Mutating a minibinder against an archaeal NifU domain

The target is an archaeal NIF system FeS cluster assembly NifU C-terminal domain-containing protein.

Target sequence: MAEIDRQTILDSVGPVQTILDAHDGVVNVIDTTGGVISISLEGGCTGCSSTPMTAMQIYYSLMKLDEVNDVLFVNGELPAYMRSFINEKLGIEG

Starting binder: SGSAKESGDNEIAIVMEILLAAFIAFLLIIELKKKGKKDDEKFKKAKKKLKKYFKEIPKKVPDYMDSETVKEFLKDFKKIIDN

Backbone model:
Amino acid sequence: MAEIDRQTILDSVGPVQTILDAHDGVVNVIDTTGGVISISLEGGCTGCSSTPMTAMQIYYSLMKLDEVNDVLFVNGELPAYMRSFINEKLGIEG
Amino acid sequence: SGSAKESGDNEIAIVMEILLAAFIAFLLIIELKKKGKKDDEKFKKAKKKLKKYFKEIPKKVPDYMDSETVKEFLKDFKKIIDN
Repeated sequence: MAEIDRQTILDSVGPVQTILDAHDGVVNVIDTTGGVISISLEGGCTGCSSTPMTAMQIYYSLMKLDEVNDVLFVNGELPAYMRSFINEKLGIEG
Repeated sequence: SGSAKESGDNEIAIVMEILLAAFIAFLLIIELKKKGKKDDEKFKKAKKKLKKYFKEIPKKVPDYMDSETVKEFLKDFKKIIDN
């Protein structure tokens, strides 16, 4: 499986990072091995009610990339119903 | 888990559709602004769609979805787009 460049990932989440900057939040890319992107949302957005919407936006931005096989939120920021919604919109089973 | 369709699930799905559409328009606006925003017709259409969604989303958020959080989130989008 092709390994995606970290800069490409950072560029794809840039618009979301701009939103998080207003709340002292940080998108942290932990691992990209095998196209499985491990993400944590850190800083001021941790535990806030807007965190699931931010996670949904990151999931969409990354899962639309051909080189990305999956996106994992290590702190569980992405609710299952939002994940399923995005997968449906992108035509991804599962 | 075995329920085929819950009424509350349909309301959530409608709001999610609008939020995703608003986010897609936001991404397009950001991309076009980076390319020198000019009087591009795509830029103008994207801004118009996003303003429409900003107006509709607060009206459609069910009480159980914490409408204040959604409103705060939309304010961040608008702040970034207007700059």

Every structure and outcome here is a computed prediction, with no measured affinity behind it.

Step 1. The binder's methionine 16 goes to leucine in helix 1, and phenylalanine 77 to glutamine in helix 3. The result is superior by the score and becomes the incumbent, the design to beat. Leu16 keeps methionine's contacts with target Met56, Met82 and Phe85 and adds Tyr81. Gln77 still touches target Ile19, and its amide adds a hydrogen bond to Gln57. Either gain could be responsible.

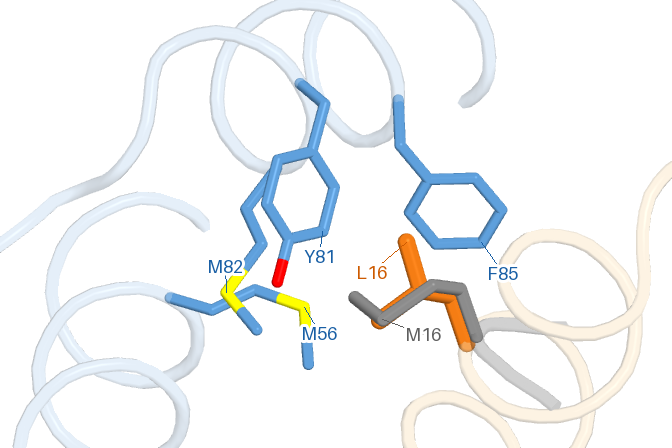
Methionine 16 to leucine beside target Met56, Tyr81, Met82 and Phe85, with the old side chain gray, the new one orange and target residues blue. Only one of the repeated predictions is pictured each time, with dashes for its possible hydrogen bonds; the text follows the consensus of the predictions, so the two can differ.

Step 2. Glutamate 17 to leucine, phenylalanine 23 to tyrosine and glutamate 72 to arginine together prove far inferior by the score. No reliable binding mode emerges. Removing Glu17 forfeits a salt bridge to target Lys89, and a hydroxyl may fit poorly where Phe23 meets target Val16, Gln57 and Tyr60. Glu72 has no regular partner to lose.

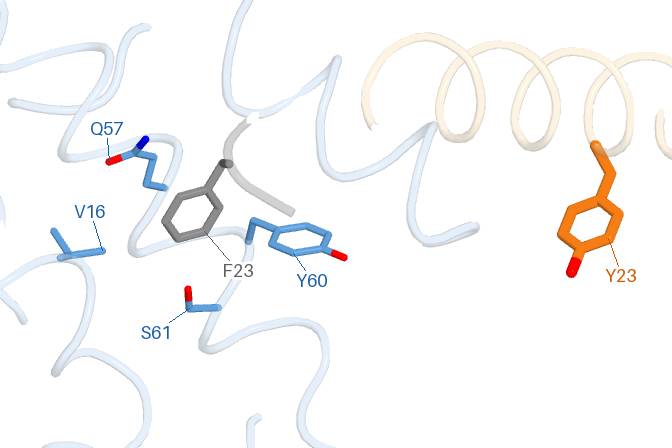
Phenylalanine 23 to tyrosine, overlaid on the earlier pose, near target Val16, Gln57 and Tyr60.

Step 3. With phenylalanine 26 to arginine, phenylalanine 73 to tyrosine and glutamine 77 to leucine, the design is far inferior, and its placement is uncertain. Arginine puts a charge where helix 1 covers the target's nonpolar Pro15 and Ile19, and leucine cannot hydrogen-bond to target Gln57. Tyrosine's effect at the target's Met53 is hidden among these changes.

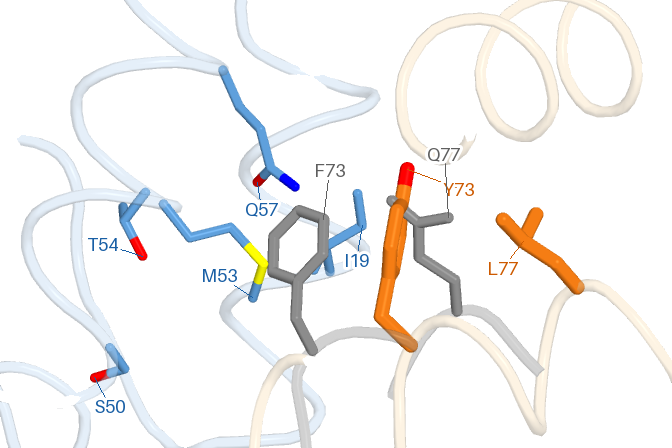
Phenylalanine 73 to tyrosine and glutamine 77 to leucine near target Ile19, Met53 and Gln57.

Step 4. Leucine 16 to glutamine and phenylalanine 26 to leucine give a far inferior score. The model cannot settle on a complex. Both mutations plausibly weaken greasy contacts, one putting an amide against target Met56 and Phe85, the other shrinking the cover over target Pro15 and Ile19.

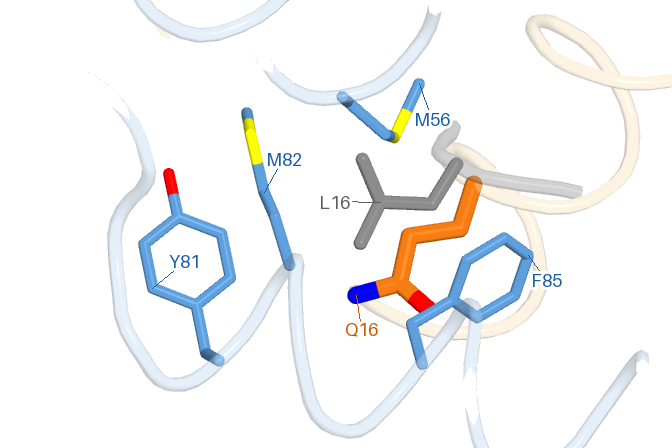
Leucine 16 to glutamine, overlaid on the earlier pose, among target Met56, Tyr81, Met82 and Phe85.

Step 5. Glycine 2 to asparagine, isoleucine 24 to aspartate and threonine 69 to methionine make a design that is superior by the score and takes over as incumbent. Where isoleucine only leans on target Tyr60, Asp24 also hydrogen-bonds to it and pairs with the positive Lys64. In helix 3, Met69 trades threonine's hydrogen bond to target Ser49 for nonpolar contact with Pro52 and Met53. Asn2, in a loop, stays clear of the target.

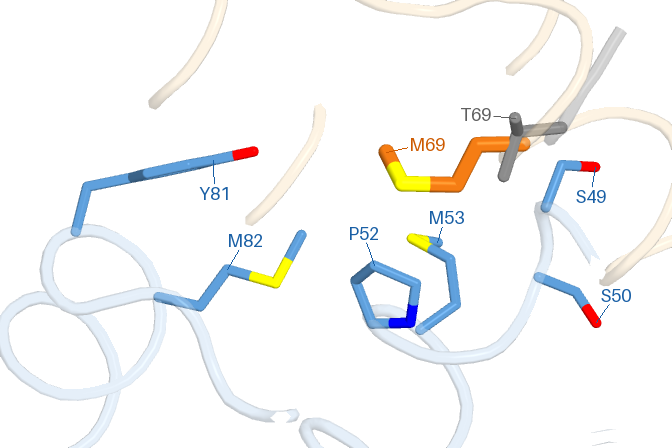
Threonine 69 to methionine near target Ser49, Pro52 and Met53.

Step 6. Lysine 5 to asparagine, phenylalanine 26 to leucine, valine 70 to leucine and phenylalanine 73 to tyrosine come out inferior. Leu70 sits more firmly on target Met53, and Tyr73 gains Ile19 and a hydrogen bond to Gln57 while losing Thr54. Leu26 gives up a faint touch on target Ile19, and position 5 is off the interface. These contacts do not clearly explain the decline.

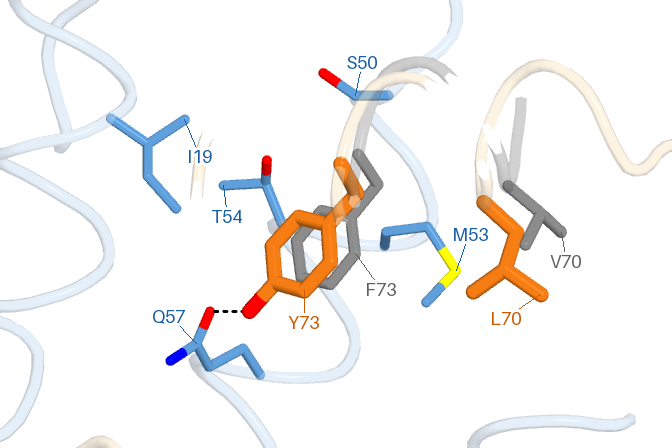
Phenylalanine 73 to tyrosine and valine 70 to leucine near target Ile19, Met53 and Gln57.

Step 7. Helix 3 takes glutamate 72 to tryptophan, phenylalanine 73 to methionine, glutamine 77 to phenylalanine and isoleucine 80 to leucine. By the score this is far inferior, with no dependable pose. The ring on target Met53 and Thr54 goes, as does glutamine's hydrogen bond to Gln57. The side chains facing target Ser50 and Thr18 change too, so blame is hard to assign.

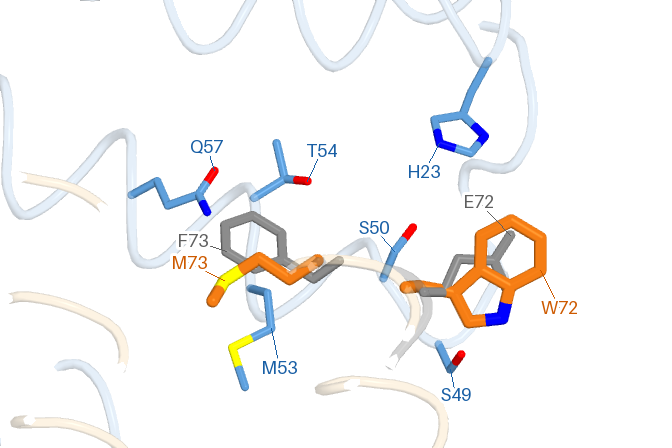
Phenylalanine 73 to methionine and glutamate 72 to tryptophan near target Ser50, Met53 and Thr54.

Step 8. Lysine 5 to glycine, leucine 19 to phenylalanine, leucine 20 to tryptophan and glutamine 77 to aspartate yield a far inferior design. Its docking is unresolved. Leu20 nestles among target Met56, Tyr60, Phe85, Ile86 and Lys89, where tryptophan is probably too bulky. The added bulk by target Met53, the new charge near Gln57 and a helix-loosening glycine could also contribute.

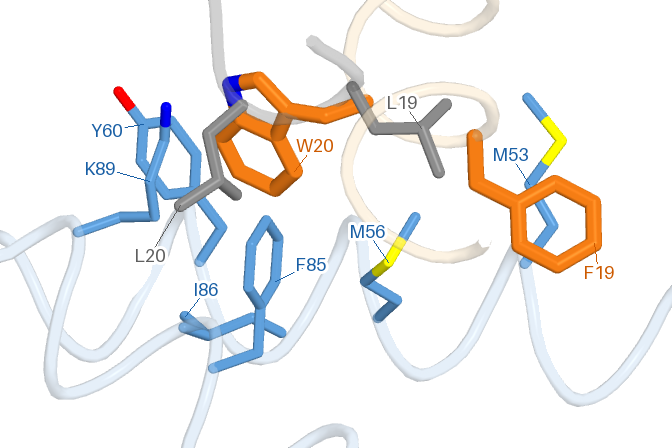
Leucine 20 to tryptophan and leucine 19 to phenylalanine near target Met53, Met56, Tyr60 and Phe85.

Step 9. Isoleucine 18 to tyrosine, phenylalanine 23 to isoleucine, glutamate 68 to phenylalanine and phenylalanine 73 to tyrosine are superior by the score, and all are kept. Tyr73's hydroxyl hydrogen-bonds to target Gln57 as the binder's Gln77 lets go. The smaller Ile23 loses target Met56 but holds Gln57 and Tyr60, Phe68 rests on target Ser49, and Tyr18 makes no lasting contact. Tyr73 also appears in steps 3 and 6, so its value may depend on its companions.

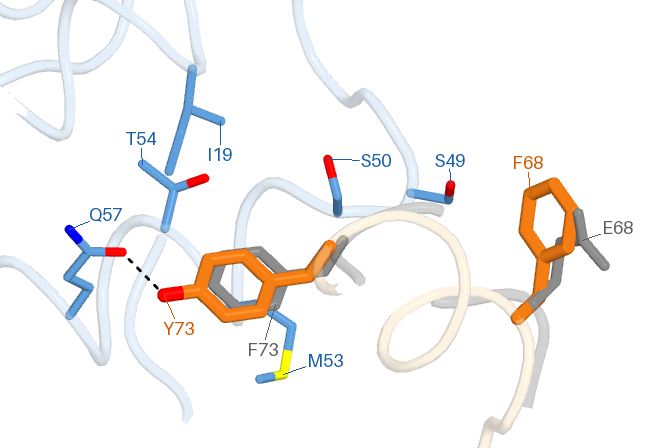
Phenylalanine 73 to tyrosine and glutamate 68 to phenylalanine near target Ser49, Met53 and Gln57.

Step 10. Alanine 13 to tyrosine, leucine 16 to tyrosine and aspartate 76 to phenylalanine leave the design inferior to the incumbent. Tyr13 touches target Phe85 just as alanine does, and Tyr16 adds target Met56 and Met82. Phe76 reaches target Ser50 but cannot make aspartate's hydrogen bond to His23. That loss may outweigh the extra packing.

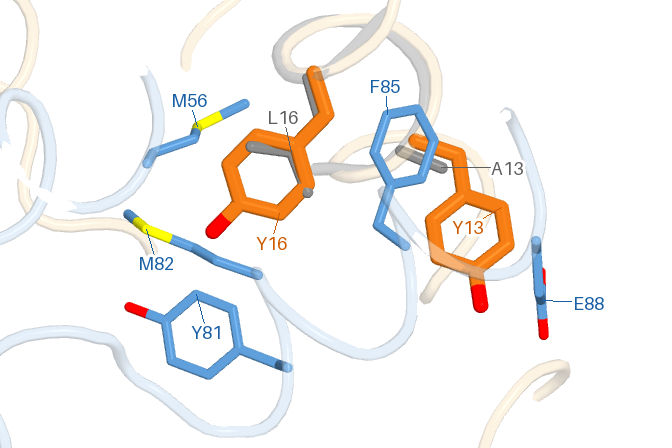
Leucine 16 to tyrosine and alanine 13 to tyrosine near target Met56, Met82 and Phe85.

Step 11. Alanine 13 to arginine, leucine 27 to asparagine and phenylalanine 68 to glutamate produce a superior score and a new incumbent. On helix 1, Arg13 keeps target Phe85 and adds a salt bridge to Glu88, while Asn27 keeps target Pro15 and hydrogen-bonds to Gln57 and Ser61. Both appear to add polar partners without sacrificing packing. The restored Glu68 only grazes target Ser49, suggesting that a ring there is dispensable.

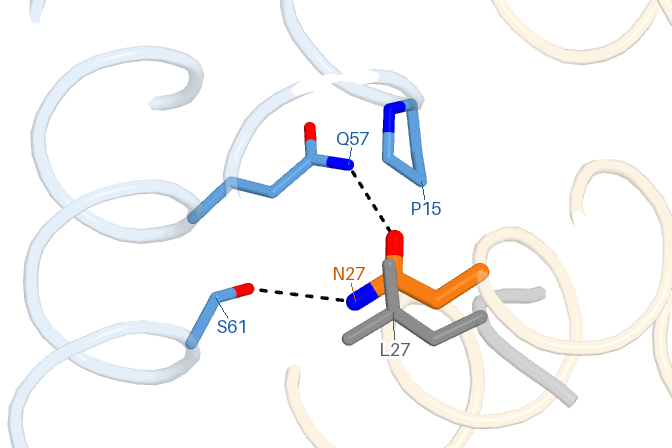
Leucine 27 to asparagine with target Pro15, Gln57 and Ser61.

Step 12. Leucine 19 to phenylalanine with isoleucine 30 to valine is inferior by the score. Both helix 1 positions keep their target partners, Met53 and Met56 for the first and Pro15 for the second. However, binder Leu20 loses target Met56, and binder Tyr73 loses target Ile19 and Thr54. The ring may be displacing its neighbors, despite new hydrogen bonds from binder Glu72 to target Ser49.

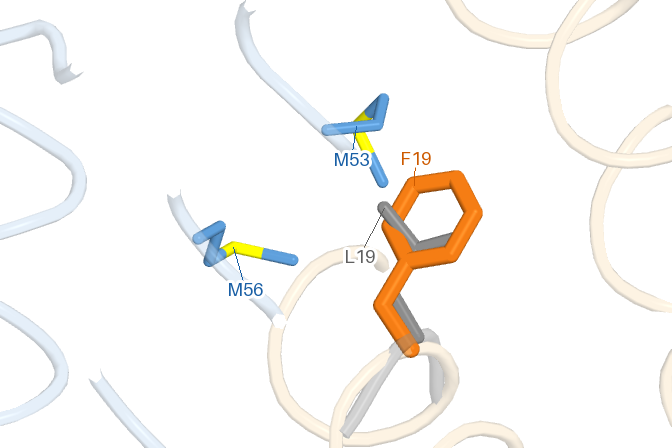
Leucine 19 to phenylalanine against target Met53 and Met56.

Step 13. Glutamate 6 to alanine, leucine 19 to phenylalanine and lysine 79 to alanine also rank as inferior. Positions 6 and 79 lie off the interface, and the binder's Leu20 and Tyr73 shed the same contacts as in step 12. The repetition points toward crowding by Phe19.

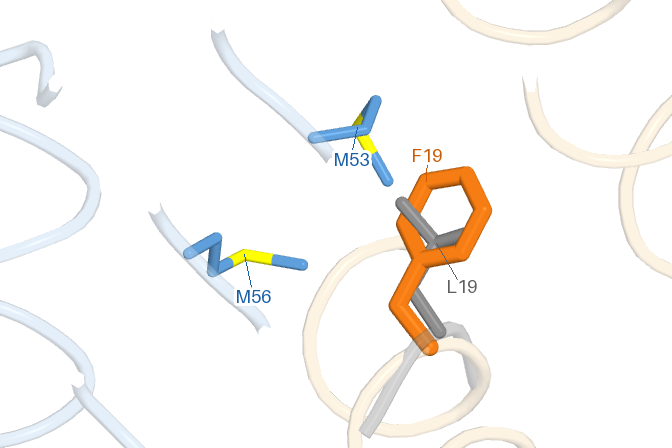
Leucine 19 to phenylalanine beside the target's Met53 and Met56.

Step 14. Leucine 20 to isoleucine, glutamate 68 to isoleucine, tyrosine 73 to leucine and isoleucine 80 to glutamate score as far inferior. Ile20, branching closer to the backbone, misses target Met56, Phe85 and Ile86. Leu73 retains only target Met53, and Glu80 brings a charge against target Thr18 and Ile19. Position 68 still just brushes target Ser49. Both helices seem to lose their grip.

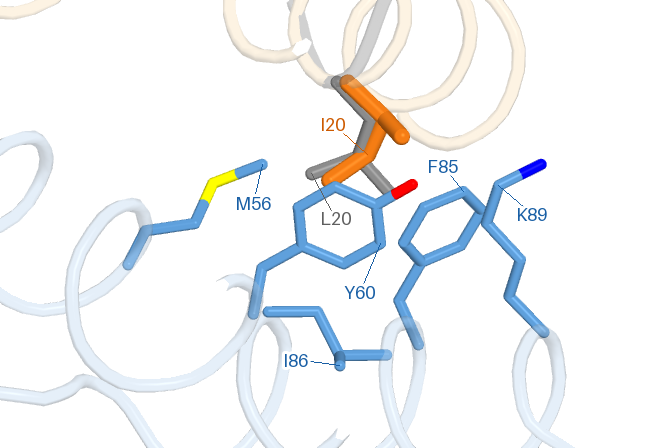
Leucine 20 to isoleucine among target Met56, Tyr60, Phe85, Ile86 and Lys89.

Step 15. For isoleucine 23 to asparagine and glutamate 72 to threonine, the verdict is far inferior. Each gains a hydrogen bond, to target Gln57 and Ser49 respectively. Yet target Tyr60 loses contact with both position 23 and binder Asp24. The new bonds apparently cannot replace the hold on that ring.

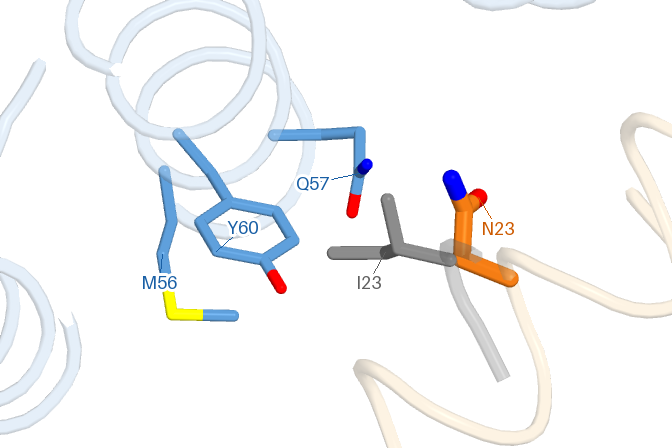
Isoleucine 23 to asparagine near target Met56, Gln57 and Tyr60.

Step 16. Leucine 16 to tyrosine, isoleucine 30 to methionine, methionine 69 to tyrosine and tyrosine 73 to valine are far inferior by the score. Tyr16 swaps target Met56 for Met53 and Met82, and Met30 adds target Thr18. Tyr69 loses target Pro52 and Met82, while the short Val73 reaches only Met53. Target Gln57 loses its hydrogen bonds from binder positions 27 and 73, a likely cost.

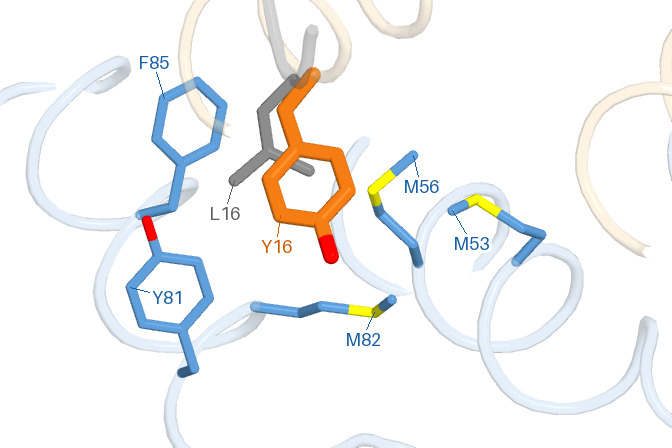
Leucine 16 to tyrosine near target Met53, Met56, Met82 and Phe85.

Step 17. Leucine 16 to asparagine plus asparagine 27 to lysine gives a far inferior result. Small, polar Asn16 keeps target Phe85 but drops Met56 and Tyr81. Lys27 stays on target Pro15 without the hydrogen bonds to Gln57 and Ser61. Either loss could matter.

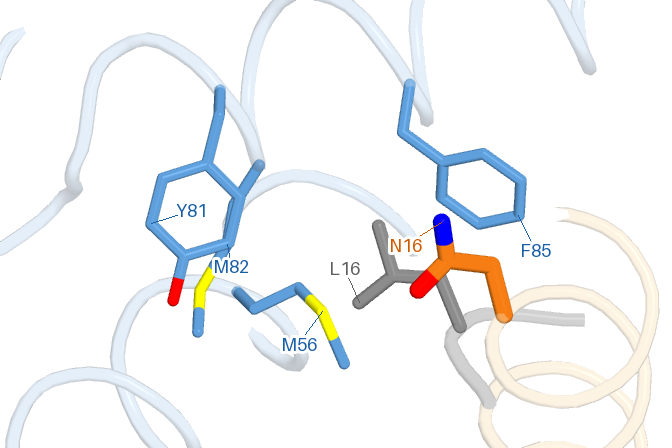
Leucine 16 to asparagine near target Met56, Tyr81 and Phe85.

Step 18. Glutamate 11 to isoleucine, leucine 19 to phenylalanine and lysine 34 to alanine, all in helix 1, turn out far inferior. Again binder Leu20 leaves target Met56, and binder Tyr73 leaves target Thr54. Position 11 has no partner and Lys34 only skims target Gly14, so the contacts do not explain why this fall exceeds those of steps 12 and 13.

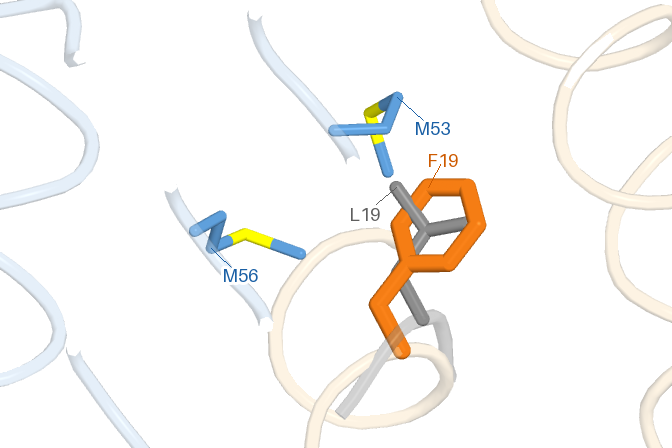
Leucine 19 to phenylalanine next to target Met53 and Met56.

Step 19. Aspartate 24 to arginine, phenylalanine 26 to methionine and glutamate 68 to aspartate are far inferior by the score. Arg24 still hydrogen-bonds to target Tyr60, but its positive charge cannot pair with Lys64. Met26 comes away from target Pro15 and Ile19, while Asp68 remains marginal at target Ser49. The lost salt bridge and ring are the likeliest causes.

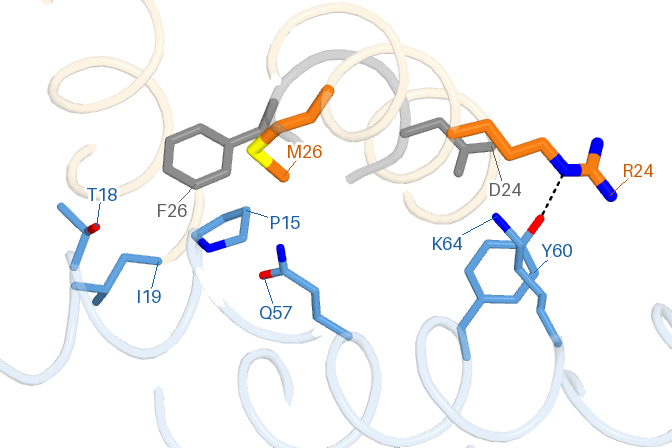
Aspartate 24 to arginine and phenylalanine 26 to methionine near target Pro15, Ile19, Tyr60 and Lys64.

The best design is the one from step 11, carrying forward steps 1, 5 and 9 except for the reversal at position 68. It is far superior to the start by the score, and its interface is predicted with confidence.

Final binder: SNSAKESGDNEIRIVLEYLLAAIDAFNLIIELKKKGKKDDEKFKKAKKKLKKYFKEIPKKVPDYMDSEMVKEYLKDQKKIIDN

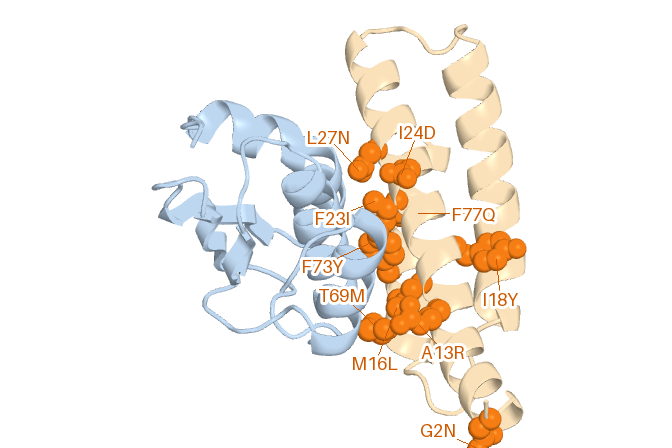
The final complex, with the target pale blue, the binder pale orange and side chains that differ from the start as orange spheres.

Although no mutation is tested alone, the predictions favor a close-fitting nonpolar center: binder leucines at 16, 19 and 20 and isoleucine at 23, covering target Met53, Met56, Tyr60 and Phe85. They also favor binder Phe26 and Ile80 over target Ile19, and a flexible Met69 against target Pro52 and Met53.

Around that center, the models prefer matched polar partners. Binder Arg13, Glu17 and Asp24 pair with target Glu88, Lys89 and Lys64, respectively. Binder Asn27 and Tyr73 hydrogen-bond to target Gln57, and binder Asp76 to target His23.

The predictions discourage larger rings at binder positions 16, 19 and 20, amides at 16 and 23, replacing Phe26, losing the ring at 73, and reversing the charge at 24. New hydrogen bonds look most useful when the packing around them survives.